# Side-chain replacements in a minibinder against the signal recognition particle 19 kDa protein

A protein surface that mixes positive charges with aromatic rings poses a double problem: a partner must accommodate groups that prefer water while covering others that avoid it. The site considered here, on the signal recognition particle 19 kDa protein from Thermoplasmata, was such a surface, and a 75-residue minibinder faced it with its second helix. All structures and outcomes described here were computed, and none was measured experimentally.

Target sequence: MRDKWVIWPIYIDATASRKQGRKISRERAVKNPTADDIVKAAKKLGLNPVKEEKSYPKRWWRREGRVLVDKKERKMSILVKIAENVKQSKLNI

Starting binder: NILIHMIHIYLHRRIKRYFKPLHDKLRKQLRDALRAGESKKIIHKILPQMDALEDEENVALVNMHEFIAALYAAQ

The two are predicted to dock like this:
Amino acid sequence: MRDKWVIWPIYIDATASRKQGRKISRERAVKNPTADDIVKAAKKLGLNPVKEEKSYPKRWWRREGRVLVDKKERKMSILVKIAENVKQSKLNI
Amino acid sequence: NILIHMIHIYLHRRIKRYFKPLHDKLRKQLRDALRAGESKKIIHKILPQMDALEDEENVALVNMHEFIAALYAAQ
Repeated sequence: MRDKWVIWPIYIDATASRKQGRKISRERAVKNPTADDIVKAAKKLGLNPVKEEKSYPKRWWRREGRVLVDKKERKMSILVKIAENVKQSKLNI
Repeated sequence: NILIHMIHIYLHRRIKRYFKPLHDKLRKQLRDALRAGESKKIIHKILPQMDALEDEENVALVNMHEFIAALYAAQ
């Protein structure tokens, strides 16, 4: 039925606590990631991303959006790869 | 609008009431597995199930917020 992972920006946000929603270590996370950052990374990884205008329930006021990506790997593996790619993209500005 | 606000509170409470026992069951399984030293079960079964349950709850909460927003837009 569901063939995509829902990736919220907060999952990889270095400014968020794990209680708030971060799912990877701060060292692997990215400061203030956007849904657009995640789309760009997911495209490079071949995950066929779809951006949606939904708000994360615990911080709905930010209206951050979310990204649907193919379930080609375990969710945690995808999160780390996306975060790494986003981090590299921010360094190459 | 107080009626829409009351509907919002009701739906939020109902969602939390539905998911709480499911979270409690998985938390108990995690505690039991930790005491038994079942590292593989924790990593490969219990934690993914807890994450999946969180995803389900977030679907319900997002749907609720969109429904409430639609009610405010219709008045």

Each mutant carried one replacement in the binder and was compared with the incumbent, the best design up to that point.

## Asp51→Tyr

Asp51 of the starting binder formed salt bridges with target Lys23 and Lys75. The verdict on tyrosine was that predicted binding deteriorated sharply. No reliable pose emerged, perhaps because a bulky neutral ring could not replace a compact carboxylate between two lysines.

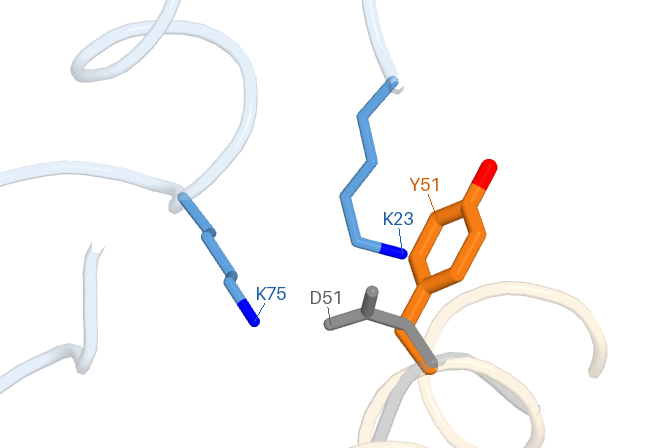
Asp51→Tyr overlaid on the earlier pose, with the old side chain gray, the new one orange, and target Lys23 and Lys75 blue. Here and below, any dashes link polar atoms that lie close in one sampled model; the text goes by what most predictions agree on, which may be fewer bonds.

## His65→Phe

His65 rested against target Pro57. After its replacement by phenylalanine, computed affinity was far lower. The binder could not be placed with confidence, suggesting that histidine's smaller size or polarity mattered.

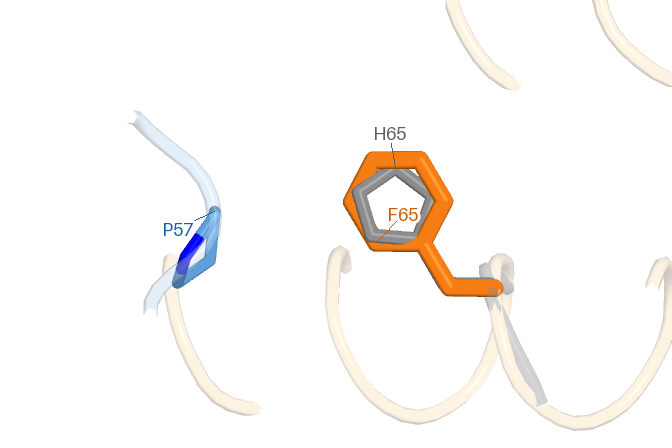
His65→Phe overlaid on the earlier pose, beside target Pro57.

## Val62→Asp

Val62 lay against target Trp8, Lys54 and Pro57. Bearing aspartate, the binder was predicted to engage the target much less readily. Its placement became uncertain, plausibly reflecting the cost of stripping water from a charge beside nonpolar rings.

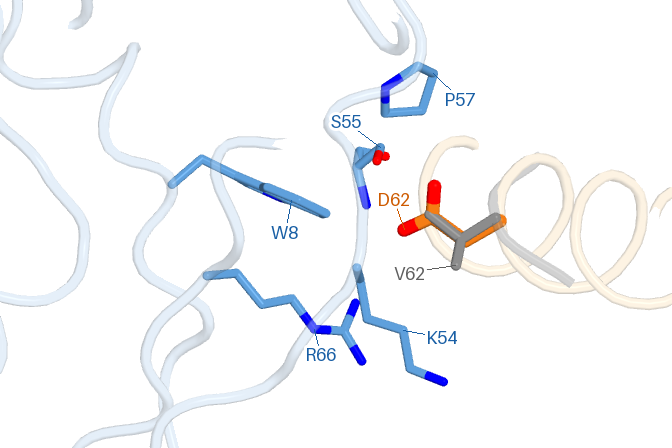
Val62→Asp superposed on the earlier pose, with target Trp8, Lys54, Ser55, Pro57 and Arg66.

## Asn58→Glu

Asn58 only grazed target Trp8, Tyr11, Tyr56 and Pro57. The glutamate mutant was modelled as binding far more weakly than the incumbent. It gave no dependable complex, and this largely aromatic patch probably disfavored a longer, charged side chain.

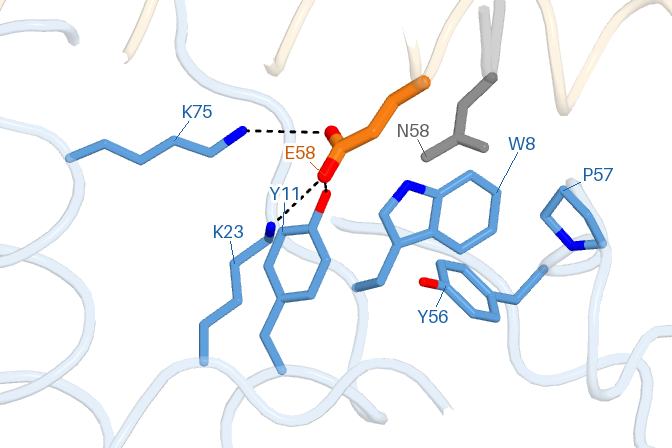
Asn58→Glu with target Trp8, Tyr11, Lys23, Tyr56, Pro57 and Lys75.

## Asp51→Glu

Glutamate lengthened Asp51, the partner of target Lys23 and Lys75, by one methylene group. The predicted interaction suffered greatly, and no pose was well supported. Charge alone was apparently insufficient here, and the size of the side chain mattered too.

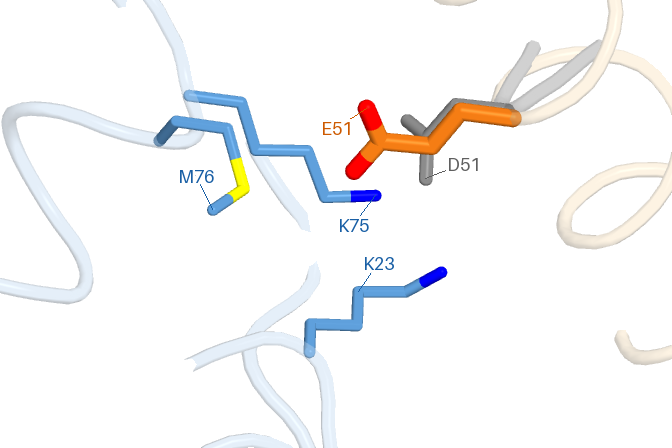
Asp51→Glu overlaid on the earlier pose, with target Lys23, Lys75 and Met76.

## His44→Asn

His44 made marginal contact with target Arg74. With asparagine there, the complex was expected to be much less stable. No convincing arrangement was found, a result that so faint an original contact did not explain.

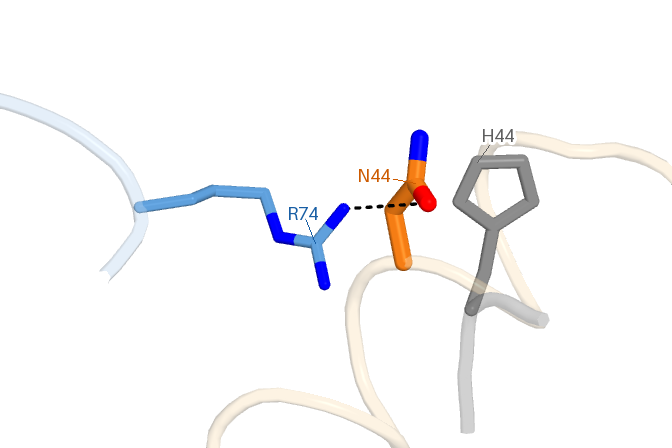
His44→Asn beside target Arg74.

## Val62→Lys

Lysine replaced Val62 where it met target Trp8, Lys54 and Pro57. The upshot was that modelled binding deteriorated severely, leaving the pose unresolved. Since charges of both signs fared badly, the position probably needed a compact nonpolar group.

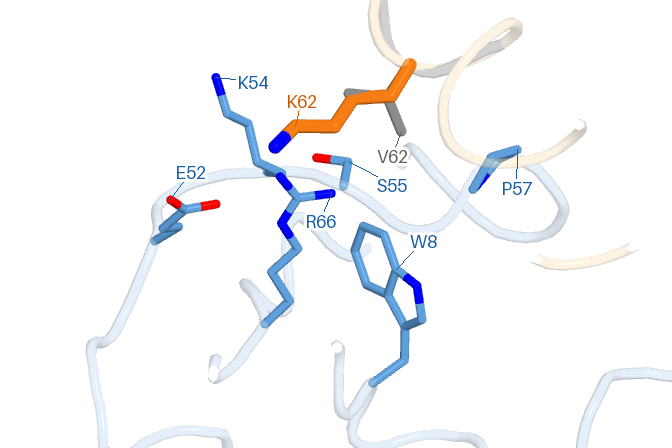
Val62→Lys superposed on the earlier pose, with target residues including Trp8, Lys54 and Pro57.

## Val59→Gln

Val59 had no persistent contact with the target. After the change to glutamine, predicted affinity was far higher. Gln59 formed a hydrogen bond with target Arg66, and binder His44 gained one with target Arg74. The longer, polar side chain presumably supplied an anchor that valine could not. This mutant became the incumbent.

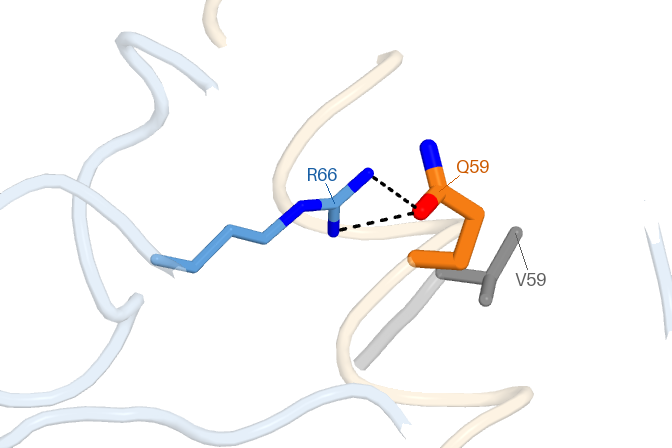
Val59→Gln beside target Arg66.

## Leu47→Arg

Leu47 also lacked a steady partner on the target. Given arginine, the binder was expected to associate less readily. Arg47 found no partner either, while binder His44 lost its hydrogen bond to target Arg74 and binder Asp51 its salt bridge to target Lys75. Repulsion from this basic stretch may have been responsible.

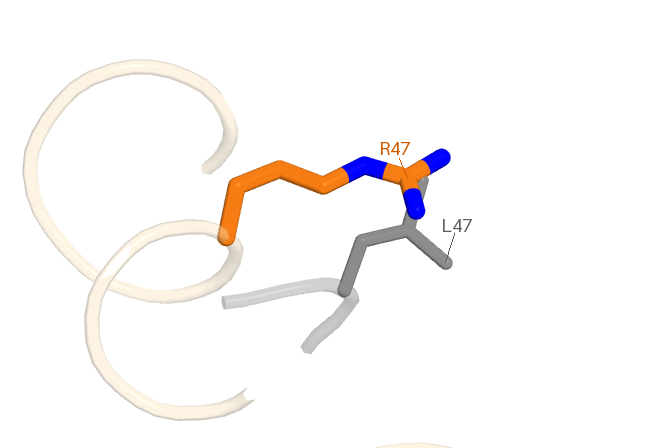
Leu47→Arg, with no target residue near enough to be drawn.

## Asp55→Leu

Asp55 made a hydrogen bond to target Tyr11 and a salt bridge to target Lys75. The leucine mutant was computed to bind far more weakly than the incumbent. It had no trustworthy pose, probably because leucine, although similarly branched, could make neither polar interaction.

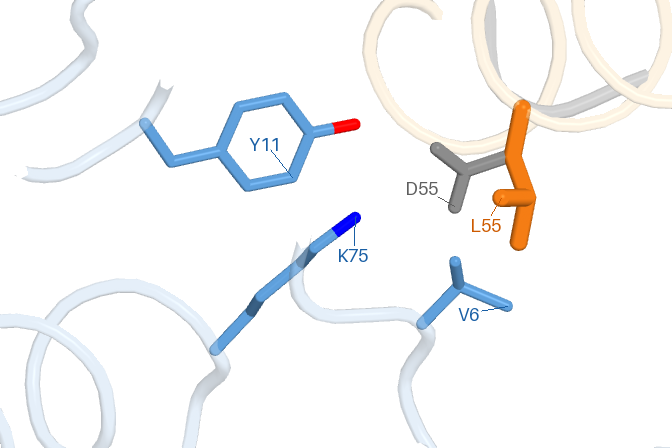
Asp55→Leu overlaid on the earlier pose, with target Val6, Tyr11 and Lys75.

## His65→Phe alongside Gln59

In the incumbent, His65 leaned on target Trp60. The modelled interaction suffered when phenylalanine took its place. Phe65 touched target Pro57 and Trp60, and binder Asp51 and Asp55 gained contacts with target Trp5 and Val6, respectively. However, Asp51 lost both salt bridges and binder His44 its hydrogen bond, so the added packing may not have repaid the polar losses.

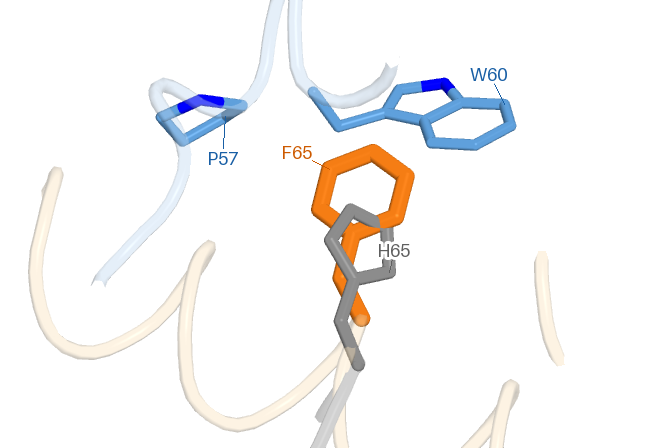
His65→Phe with target Pro57 and Trp60.

## Glu54→Arg

Glu54 formed a salt bridge with target Lys23. Once the binder acquired arginine here, the predicted complex was far less stable. Its geometry was undetermined, consistent with an attraction having turned into a repulsion.

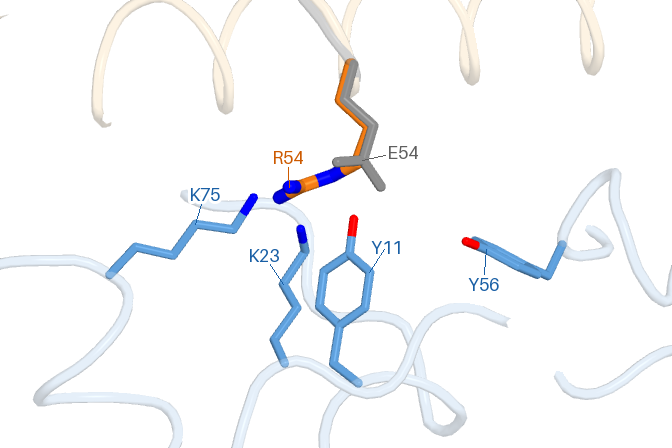
Glu54→Arg superposed on the earlier pose, with target Tyr11, Lys23, Tyr56 and Lys75.

## Asp55→Tyr

Tyrosine replaced Asp55, which linked the binder to target Tyr11 and Lys75. In sum, computed binding deteriorated greatly, and no credible pose resulted. Together with the leucine mutant, this suggested a need for a small carboxylate, which a hydroxyl on a large ring could not meet.

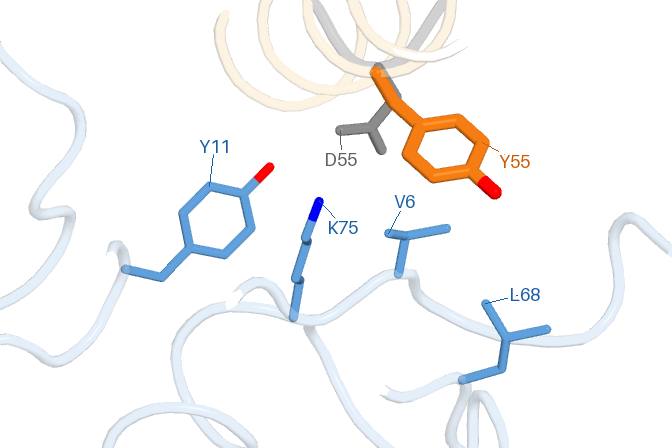
Asp55→Tyr overlaid on the earlier pose, with target Val6, Tyr11, Leu68 and Lys75.

## Glu66→Gln

Glu66 lay along target Lys54 and formed a salt bridge with it. After replacement by glutamine, modelled affinity was much lower, and the binding mode was unclear. Because glutamine nearly preserves the shape, the lost charge was the likely cause.

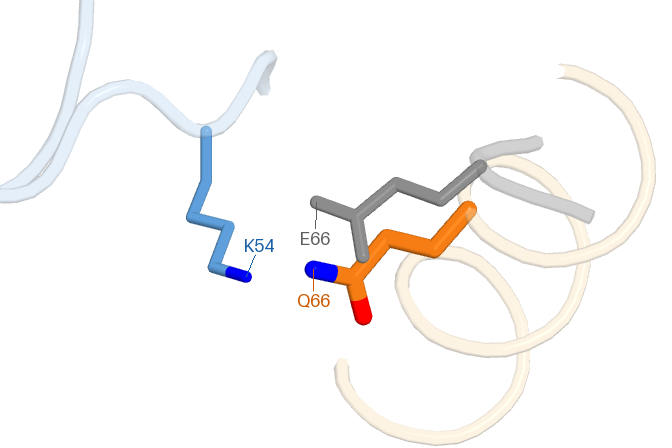
Glu66→Gln beside target Lys54.

## His44→Asn alongside Gln59

In the incumbent, His44 was hydrogen-bonded to target Arg74. Carrying asparagine, the binder was predicted to engage the target more readily. Asn44 made no lasting contact itself, but binder Ile43 met target Arg74, binder Asp51 met target Trp5, and binder Asp55 hydrogen-bonded to the backbone of target Val6. Meanwhile, Asp51 gave up its salt bridges and binder Glu66 its packing against target Lys54.

The helix may have settled differently, with Gln59 providing a hold that was missing when this replacement fared badly in the starting design. The mutant with Asn44 and Gln59 became the incumbent.

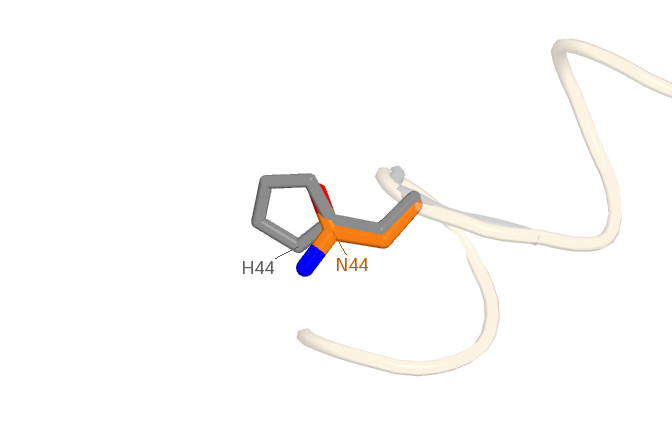
His44→Asn, with the old binder overlaid on the new pose and no target residue near enough to be drawn.

## Pro48→Trp

Pro48 merely brushed target Trp5. With tryptophan in its place, the predicted interaction benefited greatly. Trp48 nestled against target Trp5, Lys71, Glu73 and Arg74, while binder Asn44 took over the Arg74 contact from Ile43. The broad indole probably covered surface beyond proline's reach, and removing proline may also have steadied the helix. Trp48 was carried forward with Asn44 and Gln59.

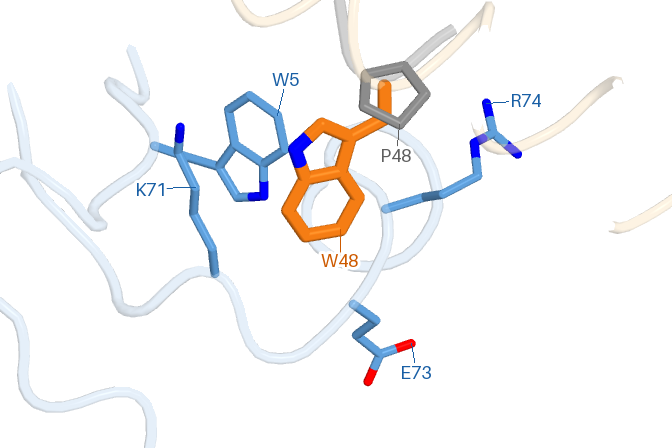
Pro48→Trp with target Trp5, Lys71, Glu73 and Arg74.

## Ala52→Asp

Ala52 scarcely reached target Trp5. With aspartate there, the complex was expected to be about as stable as before. Asp52 lay against Trp5 and formed a salt bridge with target Lys71, but the cost of desolvation may have cancelled these gains. The incumbent was retained.

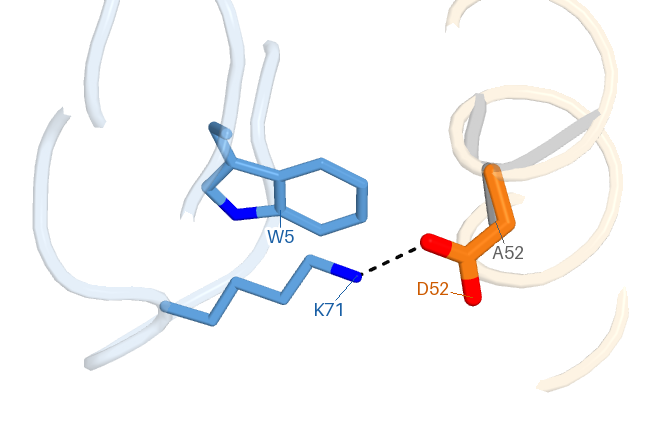
Ala52→Asp with target Trp5 and Lys71.

## Asn58→Leu

Asn58 now hydrogen-bonded to target Tyr11 and rested on target Pro57. The leucine mutant was modelled as binding about as strongly as the incumbent and was not adopted. Leu58 contacted target Tyr56 and Pro57, so nonpolar packing seemingly offset the lost hydrogen bond.

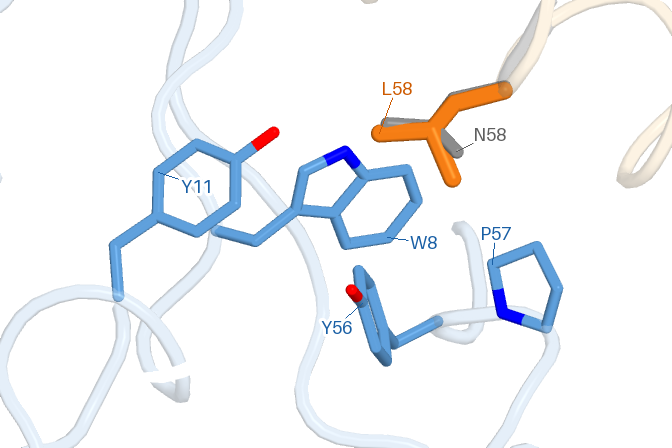
Asn58→Leu with target Trp8, Tyr11, Tyr56 and Pro57.

## Glu66→Tyr

Glu66 still held its salt bridge to target Lys54. The conclusion for tyrosine was that predicted binding deteriorated. Tyr66 lay against Lys54 and hydrogen-bonded to the backbone of target Glu53, but these contacts apparently did not make up for the charge.

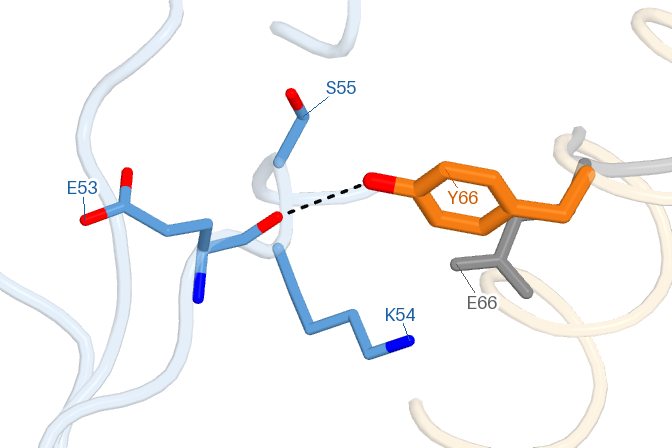
Glu66→Tyr with target Glu53, Lys54 and Ser55.

## The design with Asn44, Trp48 and Gln59

The best design of the series combined His44→Asn, Pro48→Trp and Val59→Gln. It ranked far above the start in predicted binding, and its interface was modelled with confidence.

Final binder: NILIHMIHIYLHRRIKRYFKPLHDKLRKQLRDALRAGESKKIINKILWQMDALEDEENQALVNMHEFIAALYAAQ

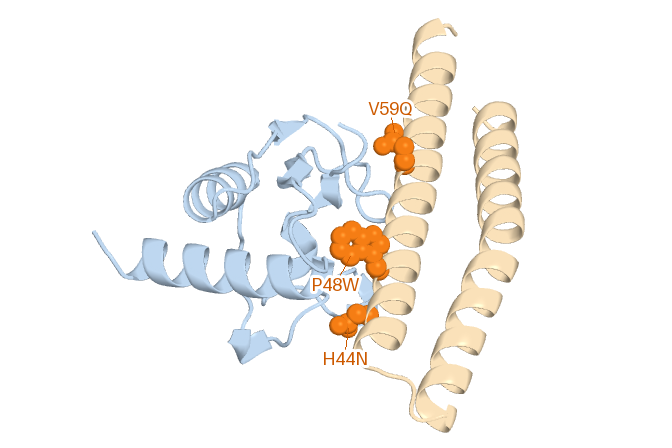
The whole final complex, with the target pale blue, the binder pale orange and the side chains that differ from the start as orange spheres.

The predictions favored a helix that offered acids to the target's lysines and packing surface to its rings. The largest gains came from a broad aromatic at binder position 48, against target Trp5 and the loop bearing Lys71, Glu73 and Arg74, and from a neutral amide at 59, reaching target Arg66. Binder Glu54, Asp55 and Glu66 paired with target Lys23, Lys75 and Lys54, respectively, while position 51 preferred the short aspartate, which ended up against target Trp5 and Lys75. Around target Pro57, the binder did best with compact, nonpolar Val62 and with His65, accompanied by Leu61, which was never varied. Binder position 58 accepted asparagine or leucine, and 52 alanine or aspartate, whereas asparagine at 44 helped only once Gln59 was present.

The predictions disfavored neutralizing or reversing the binder's lysine-paired acids, enlarging Asp51, and introducing arginine at 47, glutamate at 58, either charge at 62 or phenylalanine at 65.